Engineer: The target is a bacterial uracil-DNA glycosylase-like domain-containing protein.

Target sequence: MLEKLKQDIDTCLICNAFLPYSPKPIYQINSNAKILIIAQAPGQITHEKGIPFDDLSGDTLRYWLGVNKEQFYNPNLFAIVPMGFCFPGKGKTGDLPPRKECAPQWHHKIFEHLKNIQLTILIGNYSQEYYLKNAPYKNLTDRVFHYSLFLPEYFPLVHPSPLNFRWHTKNKWFKEEIVPELQKIVAKILLS

Starting nanobody, numbered sequentially: EVQLVESGGGLVQPGGSLTLSCAASGFTFPVYIMAWYRQAPGKKRELVAGIIYNGVTIYMDSVKGRFTISRDNAKNSVYLQMNSLRAEDTAVYYCATPRTDSGSSGHVWGQGTLVTVSS

Predicted starting complex, target first:
């Protein structure tokens, strides 16, 4: 069942005409995963490497979660499921948004196999607008500040890109107060 | 091979104190989440305390304020300081870390050390 779904995802051609390269879905799933990370989309480097978060953003994310690479890339602990599985290409100021077709096509099928998830981490605005559209707070900063309202099911995060330094300068409460609480929640789940 | 070796268990009176130690080898200890679990006769093994690489700690409610988990990354060791011990703290205590390999779920466990709290 899950093996067939992986095969279907890996051979997906839905966005082929719109992508800059041949489709290369990049994700991590196993039915035993305890924490689900909903990311945005692979960037250029991730597309080339085939490994999600093997970059400075990933180093930051792992620090916020309180885990090392071996734990993060253990599919029995973490599922990594982007809003768009393939690199969407470059726009004027950065990467294009994730393809809108992708999450509706695949997410519900994946979630049927993820019966052990205790927390879903929503990285960035695309995932949060998709999964929290009917919830309080309409902007990323307010959702992240009020993260406790979304527990135990969801934890909204800012994207871990080092390019977010201005946001961090304005929102020092995130690293000082929220990251330690996230680390405690993640540790409790991984130790369960 | 990953190995966790507990020590420091023994017999202690109610209200007393005891320090457990766990020596770790075979992995890059400083970057791992470490934990103490316990199992009383006839009960499920339960998480007592955990500590991540940067010193952030978690505790089960019944030991909060009485037990302190700590780590010494230079010695690859994790400790459990147990104060104000009660009879219900009697159990085999295990050091653990979550498994790192992709072919398996669960934890790496030590052999356990027995703590008996009785008058």
């Amino acid at each position: 069942m899950l093996e067939k779904l992986k095969q279907d995802i890996d051979t997906c051609l839905i966005c082929n005409a719109f992508l800059p390269y041949s489709p290369k879905p990049i994700y991590q799933i196993n039915s035993n995963a305890k924490i689900l990370i909903i990311a945005q989309a692979p960037g250029q480097i991730t597309h080339e490497k085939g490994i999600p978060f093997d970059d400075l953003s990933g180093d930051t994310l792992r620090y916020w979660l309180g885990v090392n690479k071996e734990q993060f890339y253990n599919p029995n602990l973490f599922a990594i499921v982007p809003m768009g599985f393939c690199f969407p290409g470059k726009g004027k100021t950065g990467d294009l948004p994730p393809r809108k077709e992708c999450a509706p096509q695949w997410h519900h099928k994946i979630f049927e196999h993820l019966k052990n998830i205790q927390l879903t981490i929503l990285i960035g605005n695309y995932s949060q607008e998709y999964y929290l559209k009917n919830a309080p707070y309409k902007n990323l900063t307010d959702r992240v500040f009020h993260y406790s309202l979304f527990l135990p099911e969801y934890f909204p995060l800012v994207h871990p890109s080092p390019l977010n330094f201005r946001w961090h300068t304005k929102n020092k409460w995130f690293k000082e107060e929220i990251v330690p609480e996230l680390q405690k929640i993640v540790a409790k789940i991984l130790l369960s | 091979e990953v190995q966790l070796v507990e020590s420091g268990g023994g017999l202690v009176q109610p209200g007393g104190s005891l320090t457990l130690s766990c020596a770790a080898s075979g992995f890059t200890f400083p970057v791992y989440i470490m934990a103490w679990y316990r199992q009383a006769p006839g009960k499920k093994r339960e998480l007592v305390a955990g500590i991540i690489y940067n010193g952030v700690t978690i505790y089960m409610d019944s030991v909060k304020g009485r037990f302190t988990i700590s780590r010494d990354n230079a010695k690859n060791s994790v400790y459990l300081q147990m104060n104000s011990l009660r009879a219900e703290d009697t159990a085999v205590y295990y050091c653990a870390t979550p498994r790192t390999d992709s072919g398996s779920s669960g934890h790496v466990w030590g052999q356990g050390t027995l703590v008996t709290v009785s008058s």

Analyst: All structures and effects on binding here are computed, not measured.

Engineer: Does Thr28→Asn/Thr100→Tyr in the nanobody leave binding unchanged?

Analyst: No, predicted binding goes up, and this design becomes the current lead. Position 28 in CDR1 has no stable target contact before or after. In CDR3, Thr100 rests against the target's Glu70, whereas tyrosine only grazes Glu70 and Asn74. These contacts don't explain the gain.

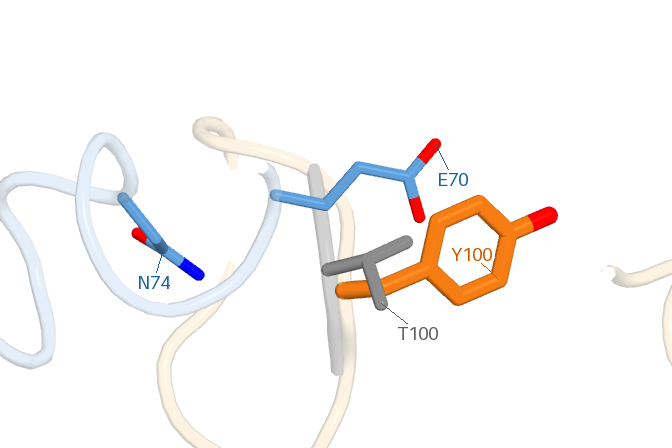
Thr100→Tyr beside target Glu70 and Asn74, with the old side chain gray, the new one orange and target residues blue. Each close-up shows one of several predicted models, with close polar atoms joined by dashes; the description keeps to bonds found in a majority of the models.

Engineer: What is the net effect of Val56→Ile/Pro98→Ile/Tyr100→Thr on the current lead?

Analyst: A net gain in predicted binding, so these swaps carry forward along with Asn28. In CDR2, Ile56 keeps valine's contact with target Lys184. In CDR3, Ile98 lies against target Leu77 and Leu191, where proline meets Leu190 and Leu191. The restored Thr100 packs against target Glu70 and hydrogen-bonds to it through its own backbone. Elsewhere, binder Tyr37 gains packing against target Leu191, while binder Val31, Ile33 and Asp101 lose contacts. No single swap can take the credit.

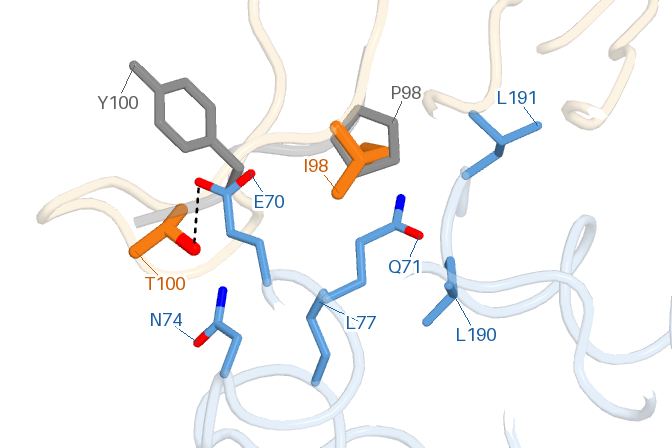
Pro98→Ile/Tyr100→Thr with target Glu70, Leu77, Leu190 and Leu191.

Engineer: Relative to the current lead, is Ile52→Ser/Ile58→Glu/Asp101→Ser a tighter or a looser binder?

Analyst: Far looser, by prediction, so the lead stays. In CDR2, Ile52 sits against target Gln183, and Ile58 against Lys184, Ala187 and Lys188 of the same helix. Asp101 in CDR3 has no lasting contact. The variant cannot be placed reliably, so lost nonpolar packing is only a plausible explanation.

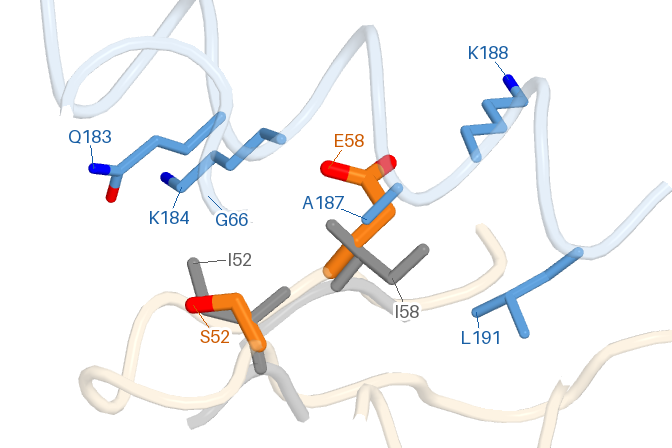
Ile52→Ser/Ile58→Glu with target Gln183, Lys184, Ala187 and Lys188.

Engineer: Is the interaction likely to be reinforced by Ile58→Asp/Arg99→Ala/Thr100→Gln?

Analyst: No, it is predicted to be severely undermined. Asp58 forms a salt bridge with target Lys188 but gives up isoleucine's packing. In CDR3, Ala99 skims target Glu70 and Asn74 as arginine does, and Gln100 still touches Glu70 without the backbone hydrogen bond. Lysine has a long hydrocarbon stem, and covering it may be worth more here than pairing with its charge.

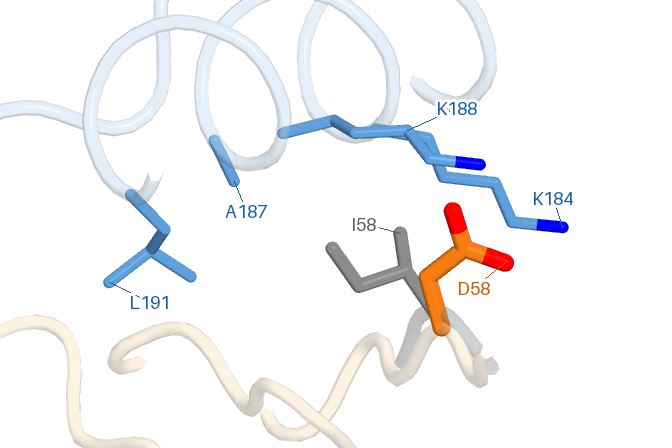
Ile58→Asp with target Lys184, Ala187, Lys188 and Leu191.

Engineer: Describe the change in predicted affinity from Ile33→Tyr/Ile58→Phe/Ser104→Phe.

Analyst: Predicted affinity falls sharply. Tyr33 in CDR1 keeps isoleucine's contacts with target Ala187 and Leu191, adding Leu190 and a hydrogen bond to the Gly66 backbone. Phe58 trades target Lys184 for Leu191. In CDR3, position 104 goes from glancing contact to a backbone hydrogen bond with target Asn74. However, binder Tyr37 loses its packing against target Leu191, and binder Ile98 loses target Leu77. The bulky rings may gain contacts by disturbing a better fit.

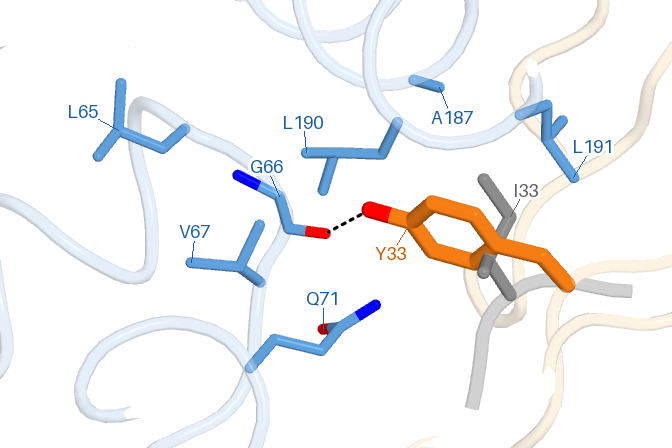
Ile33→Tyr with target Gly66, Ala187, Leu190 and Leu191.

Engineer: Does Ile58→Val leave binding unchanged?

Analyst: Yes, predicted binding is about the same, and the lead keeps isoleucine. Valine holds on to target Lys184 but no longer reaches Ala187 or Lys188. A smaller branched, nonpolar side chain apparently suffices.

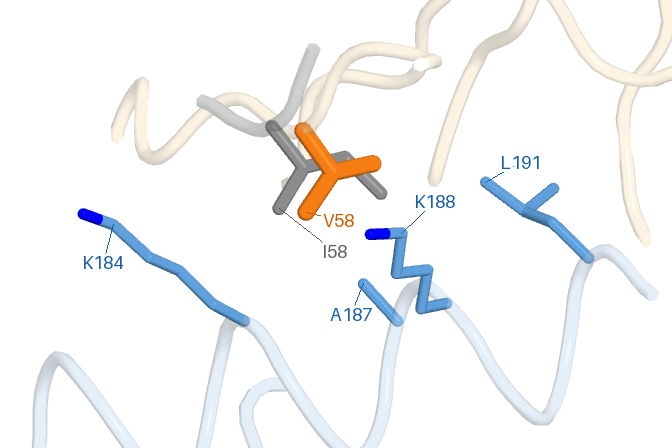
Ile58→Val with target Lys184, Ala187 and Lys188.

Engineer: What is the net effect of Ile33→Val?

Analyst: A net loss in predicted binding. The shorter side chain retains target Leu191 but loses Ala187. The same trim that position 58 tolerates is costly here, which suggests that Ile33 needs its full reach to span both residues.

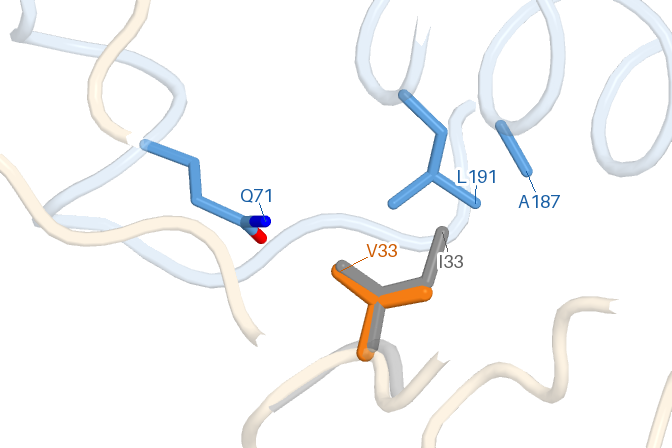
Ile33→Val with target Gln71, Ala187 and Leu191.

Engineer: Is Phe29→Ser/Ile52→Leu/Ile98→Pro tighter or looser than the current lead?

Analyst: Much looser, as modelled. Ser29 in CDR1 hydrogen-bonds to target Glu70, where phenylalanine has no consistent contact. Leu52 adds target Ala187 to Gln183, and Pro98 exchanges target Leu77 for Leu190. Nearby, hydrogen bonds disappear between binder Val31 and target Asn68, and between binder Tyr32 and target Glu70. A rearranged CDR1 and the proline could both contribute.

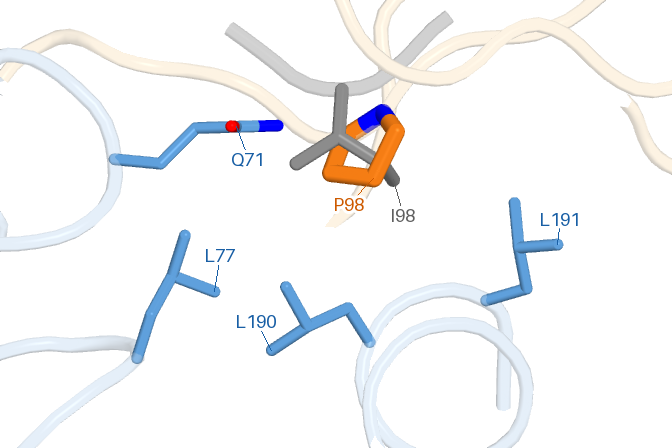
Ile98→Pro with target Gln71, Leu77, Leu190 and Leu191.

Engineer: Is Ile98→Pro/Ser105→Pro likely to reinforce the interaction?

Analyst: No, the prediction is that it undermines it. Pro98 again touches target Leu190 and Leu191 and leaves Leu77. Further along CDR3, Pro105 settles against target Asn32 and Asn76, whereas serine just brushes Lys34 and Leu77. This fits a preference for isoleucine at 98, although either proline could constrain the loop unfavorably.

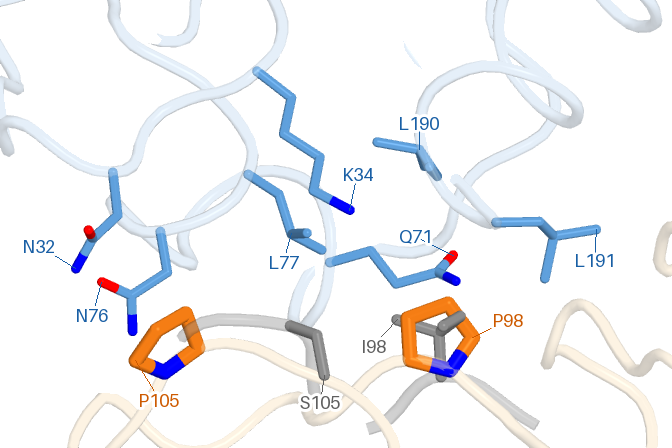
Ile98→Pro/Ser105→Pro with target Asn32, Asn76, Leu77, Leu190 and Leu191.

Engineer: How does predicted affinity change with Ile52→Leu/Arg99→Ser/Ser105→Gly?

Analyst: Predicted affinity holds about steady, and the lead is retained. Leu52 reaches target Ala187 as well as Gln183. Ser99 replaces arginine's faint contacts with a hydrogen bond to target Asn74, and position 105 still hardly meets the target. Leucine seems acceptable at 52, but the added contacts bring no evident benefit.

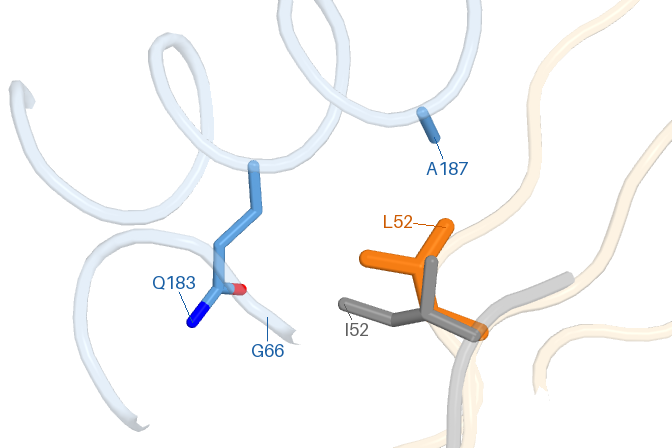
Ile52→Leu with target Gly66, Gln183 and Ala187.

Engineer: Does Val31→Tyr/Ile58→Trp leave binding unchanged?

Analyst: No, predicted binding drops steeply. Position 31 in CDR1 keeps its backbone hydrogen bond to target Asn68. Trp58 touches only target Lys188, losing Lys184 and Ala187, and a new salt bridge from binder Arg99 to target Glu70 doesn't compensate. Tryptophan may be too large to lie along the helix, though the tyrosine could share the blame.

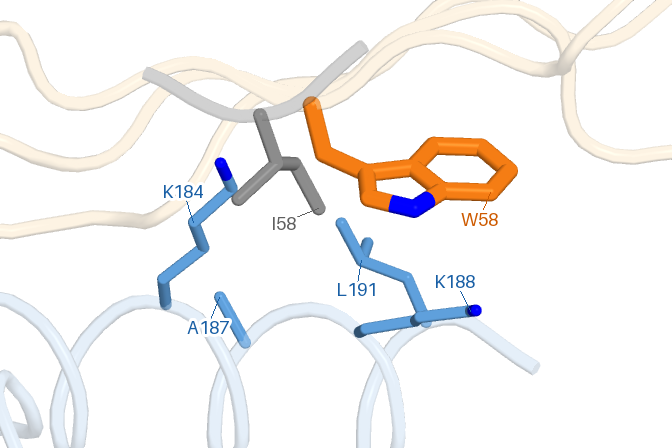
Ile58→Trp with target Lys184, Ala187 and Lys188.

Engineer: What is the net effect of Tyr53→Phe?

Analyst: A net gain in predicted binding, making this the current lead. In the previous lead, this CDR2 tyrosine rests on target Gly66, while phenylalanine meets both Gly66 and Tyr63. Only a hydroxyl is removed, so the site probably suits a wholly nonpolar ring, which has no polar group to strip of water.

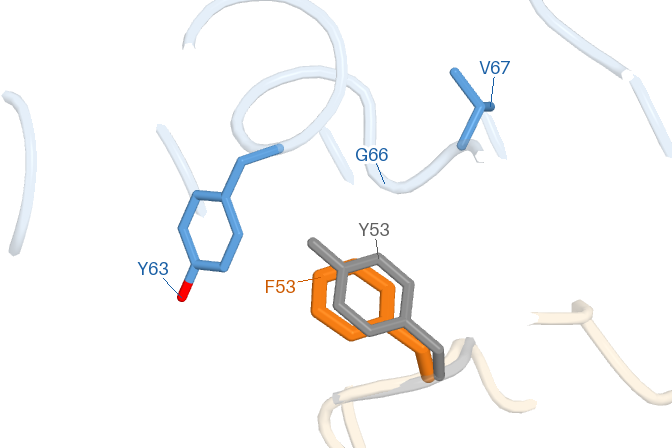
Tyr53→Phe with target Tyr63, Gly66 and Val67.

Engineer: Against that lead, is Tyr32→Asn/Phe53→Thr/Ile58→Glu tighter or looser?

Analyst: It is predicted to be far looser. In the lead, Tyr32 in CDR1 packs against and hydrogen-bonds to target Glu70, Phe53 covers target Tyr63 and Gly66, and Ile58 lies along the target helix. Replacing them all probably removes too much packing, but there is no trustworthy model of the new contacts.

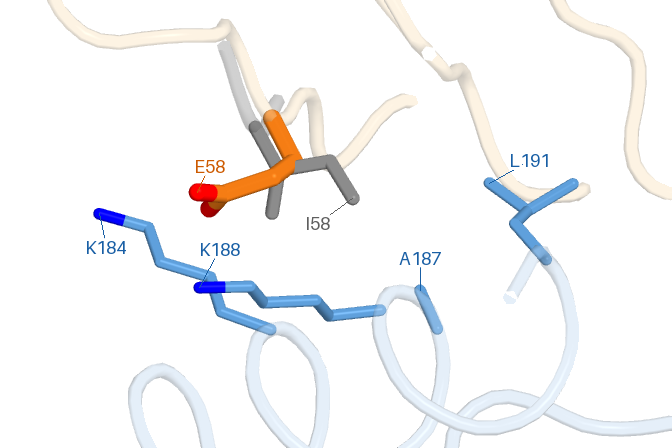
Ile58→Glu with target Lys184, Ala187 and Lys188.

Engineer: Is the interaction likely to be reinforced by Ala35→Phe/Ile52→Leu/Ile98→Phe?

Analyst: No, it is expected to be greatly weakened. Ala35 in CDR1 and Ile98 both touch target Leu191 in the lead, while Ile52 meets target Gln183. The variant's binding position is uncertain. Since Leu52 is tolerated in an earlier design, crowding by the new rings is the likelier cause.

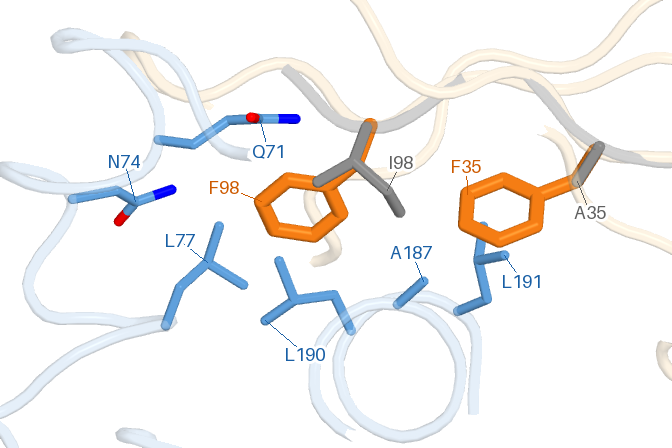
Ala35→Phe/Ile98→Phe laid onto the current lead's pose, with target Leu77, Leu190 and Leu191.

Engineer: Describe the change in predicted affinity from Phe53→Asn/Ile58→Val/Ile98→Ser.

Analyst: Predicted affinity falls a long way. Asn53 loses the ring's contacts, and Val58 retains target Lys184 and Lys188. Ser98 hydrogen-bonds to target Gln71, as the Ile98 backbone does, but gives up Leu77 and Leu191. Valine alone at 58 is roughly neutral, which points to lost nonpolar packing at 53, 98 or both.

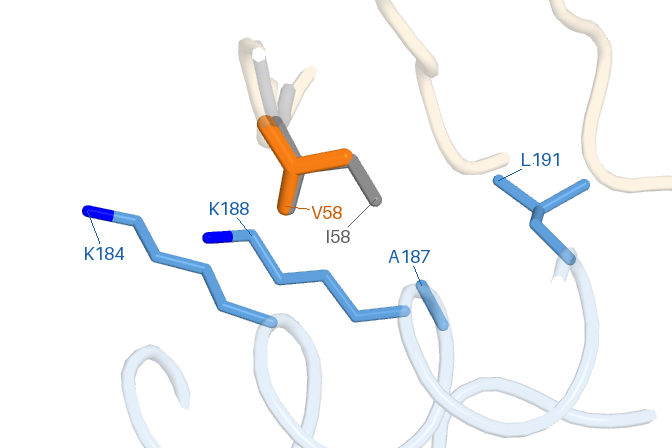
Ile58→Val with target Lys184, Ala187, Lys188 and Leu191.

Engineer: Does Ile56→Glu/Ile98→His/Thr100→Ser leave binding unchanged?

Analyst: No, predicted binding goes down heavily. Glu56 shifts from target Lys184 to Pro180 without forming a salt bridge. His98 keeps target Leu77 but loses Leu191 and the Gln71 hydrogen bond, while Ser100 keeps target Asn74 but loses Glu70. Binder Tyr37 also stops packing against target Leu191, so uncovering that leucine may be part of the cost.

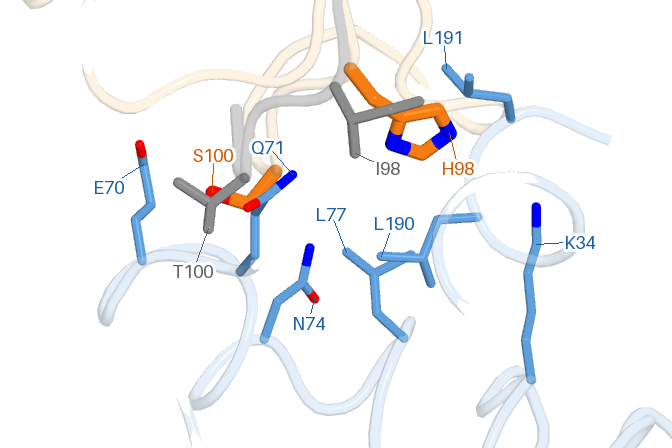
Ile98→His/Thr100→Ser with target Glu70, Gln71, Asn74, Leu77 and Leu191.

Engineer: Which design is best overall?

Analyst: The one carrying Thr28→Asn/Tyr53→Phe/Val56→Ile/Pro98→Ile, which is predicted to bind far better than the start, with a confidently modelled interface.

Final sequence: EVQLVESGGGLVQPGGSLTLSCAASGFNFPVYIMAWYRQAPGKKRELVAGIIFNGITIYMDSVKGRFTISRDNAKNSVYLQMNSLRAEDTAVYYCATIRTDSGSSGHVWGQGTLVTVSS

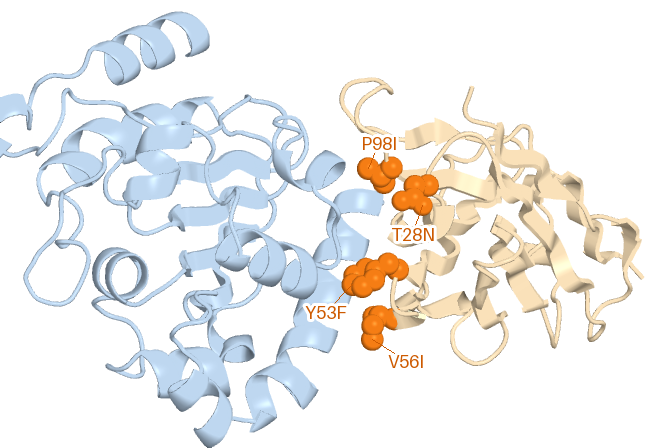
The final complex, with the target pale blue, the binder pale orange and side chains that differ from the start as orange spheres.

Engineer: What does this target want from a binder?

Analyst: The predictions favor close nonpolar packing along the target helix from Gln183 to Leu191. Binder Ile33, Ala35, Ile98 and framework Tyr37 and Leu47 surround that leucine, while binder Tyr37 and His107 hydrogen-bond to its backbone. Medium aliphatic side chains suit the rest of the helix: isoleucine or leucine at binder position 52, and isoleucine or valine at 56 and 58.

Single swaps support phenylalanine over tyrosine at 53 and isoleucine over valine at 33, whereas the case for Ile98 rests on combined swaps. Polar contacts complete the interface, from binder Tyr32 and Arg99 to target Glu70, binder Asn54 to target Gln183, and the binder's Val31 backbone to target Asn68.

The predictions disfavor designs with acidic or aromatic residues at 58, large rings crowding target Leu191, or polar replacements at 52, 53, 56 and 98, though all of these come with other swaps. An added hydrogen bond or salt bridge does not appear to repay lost packing on this surface.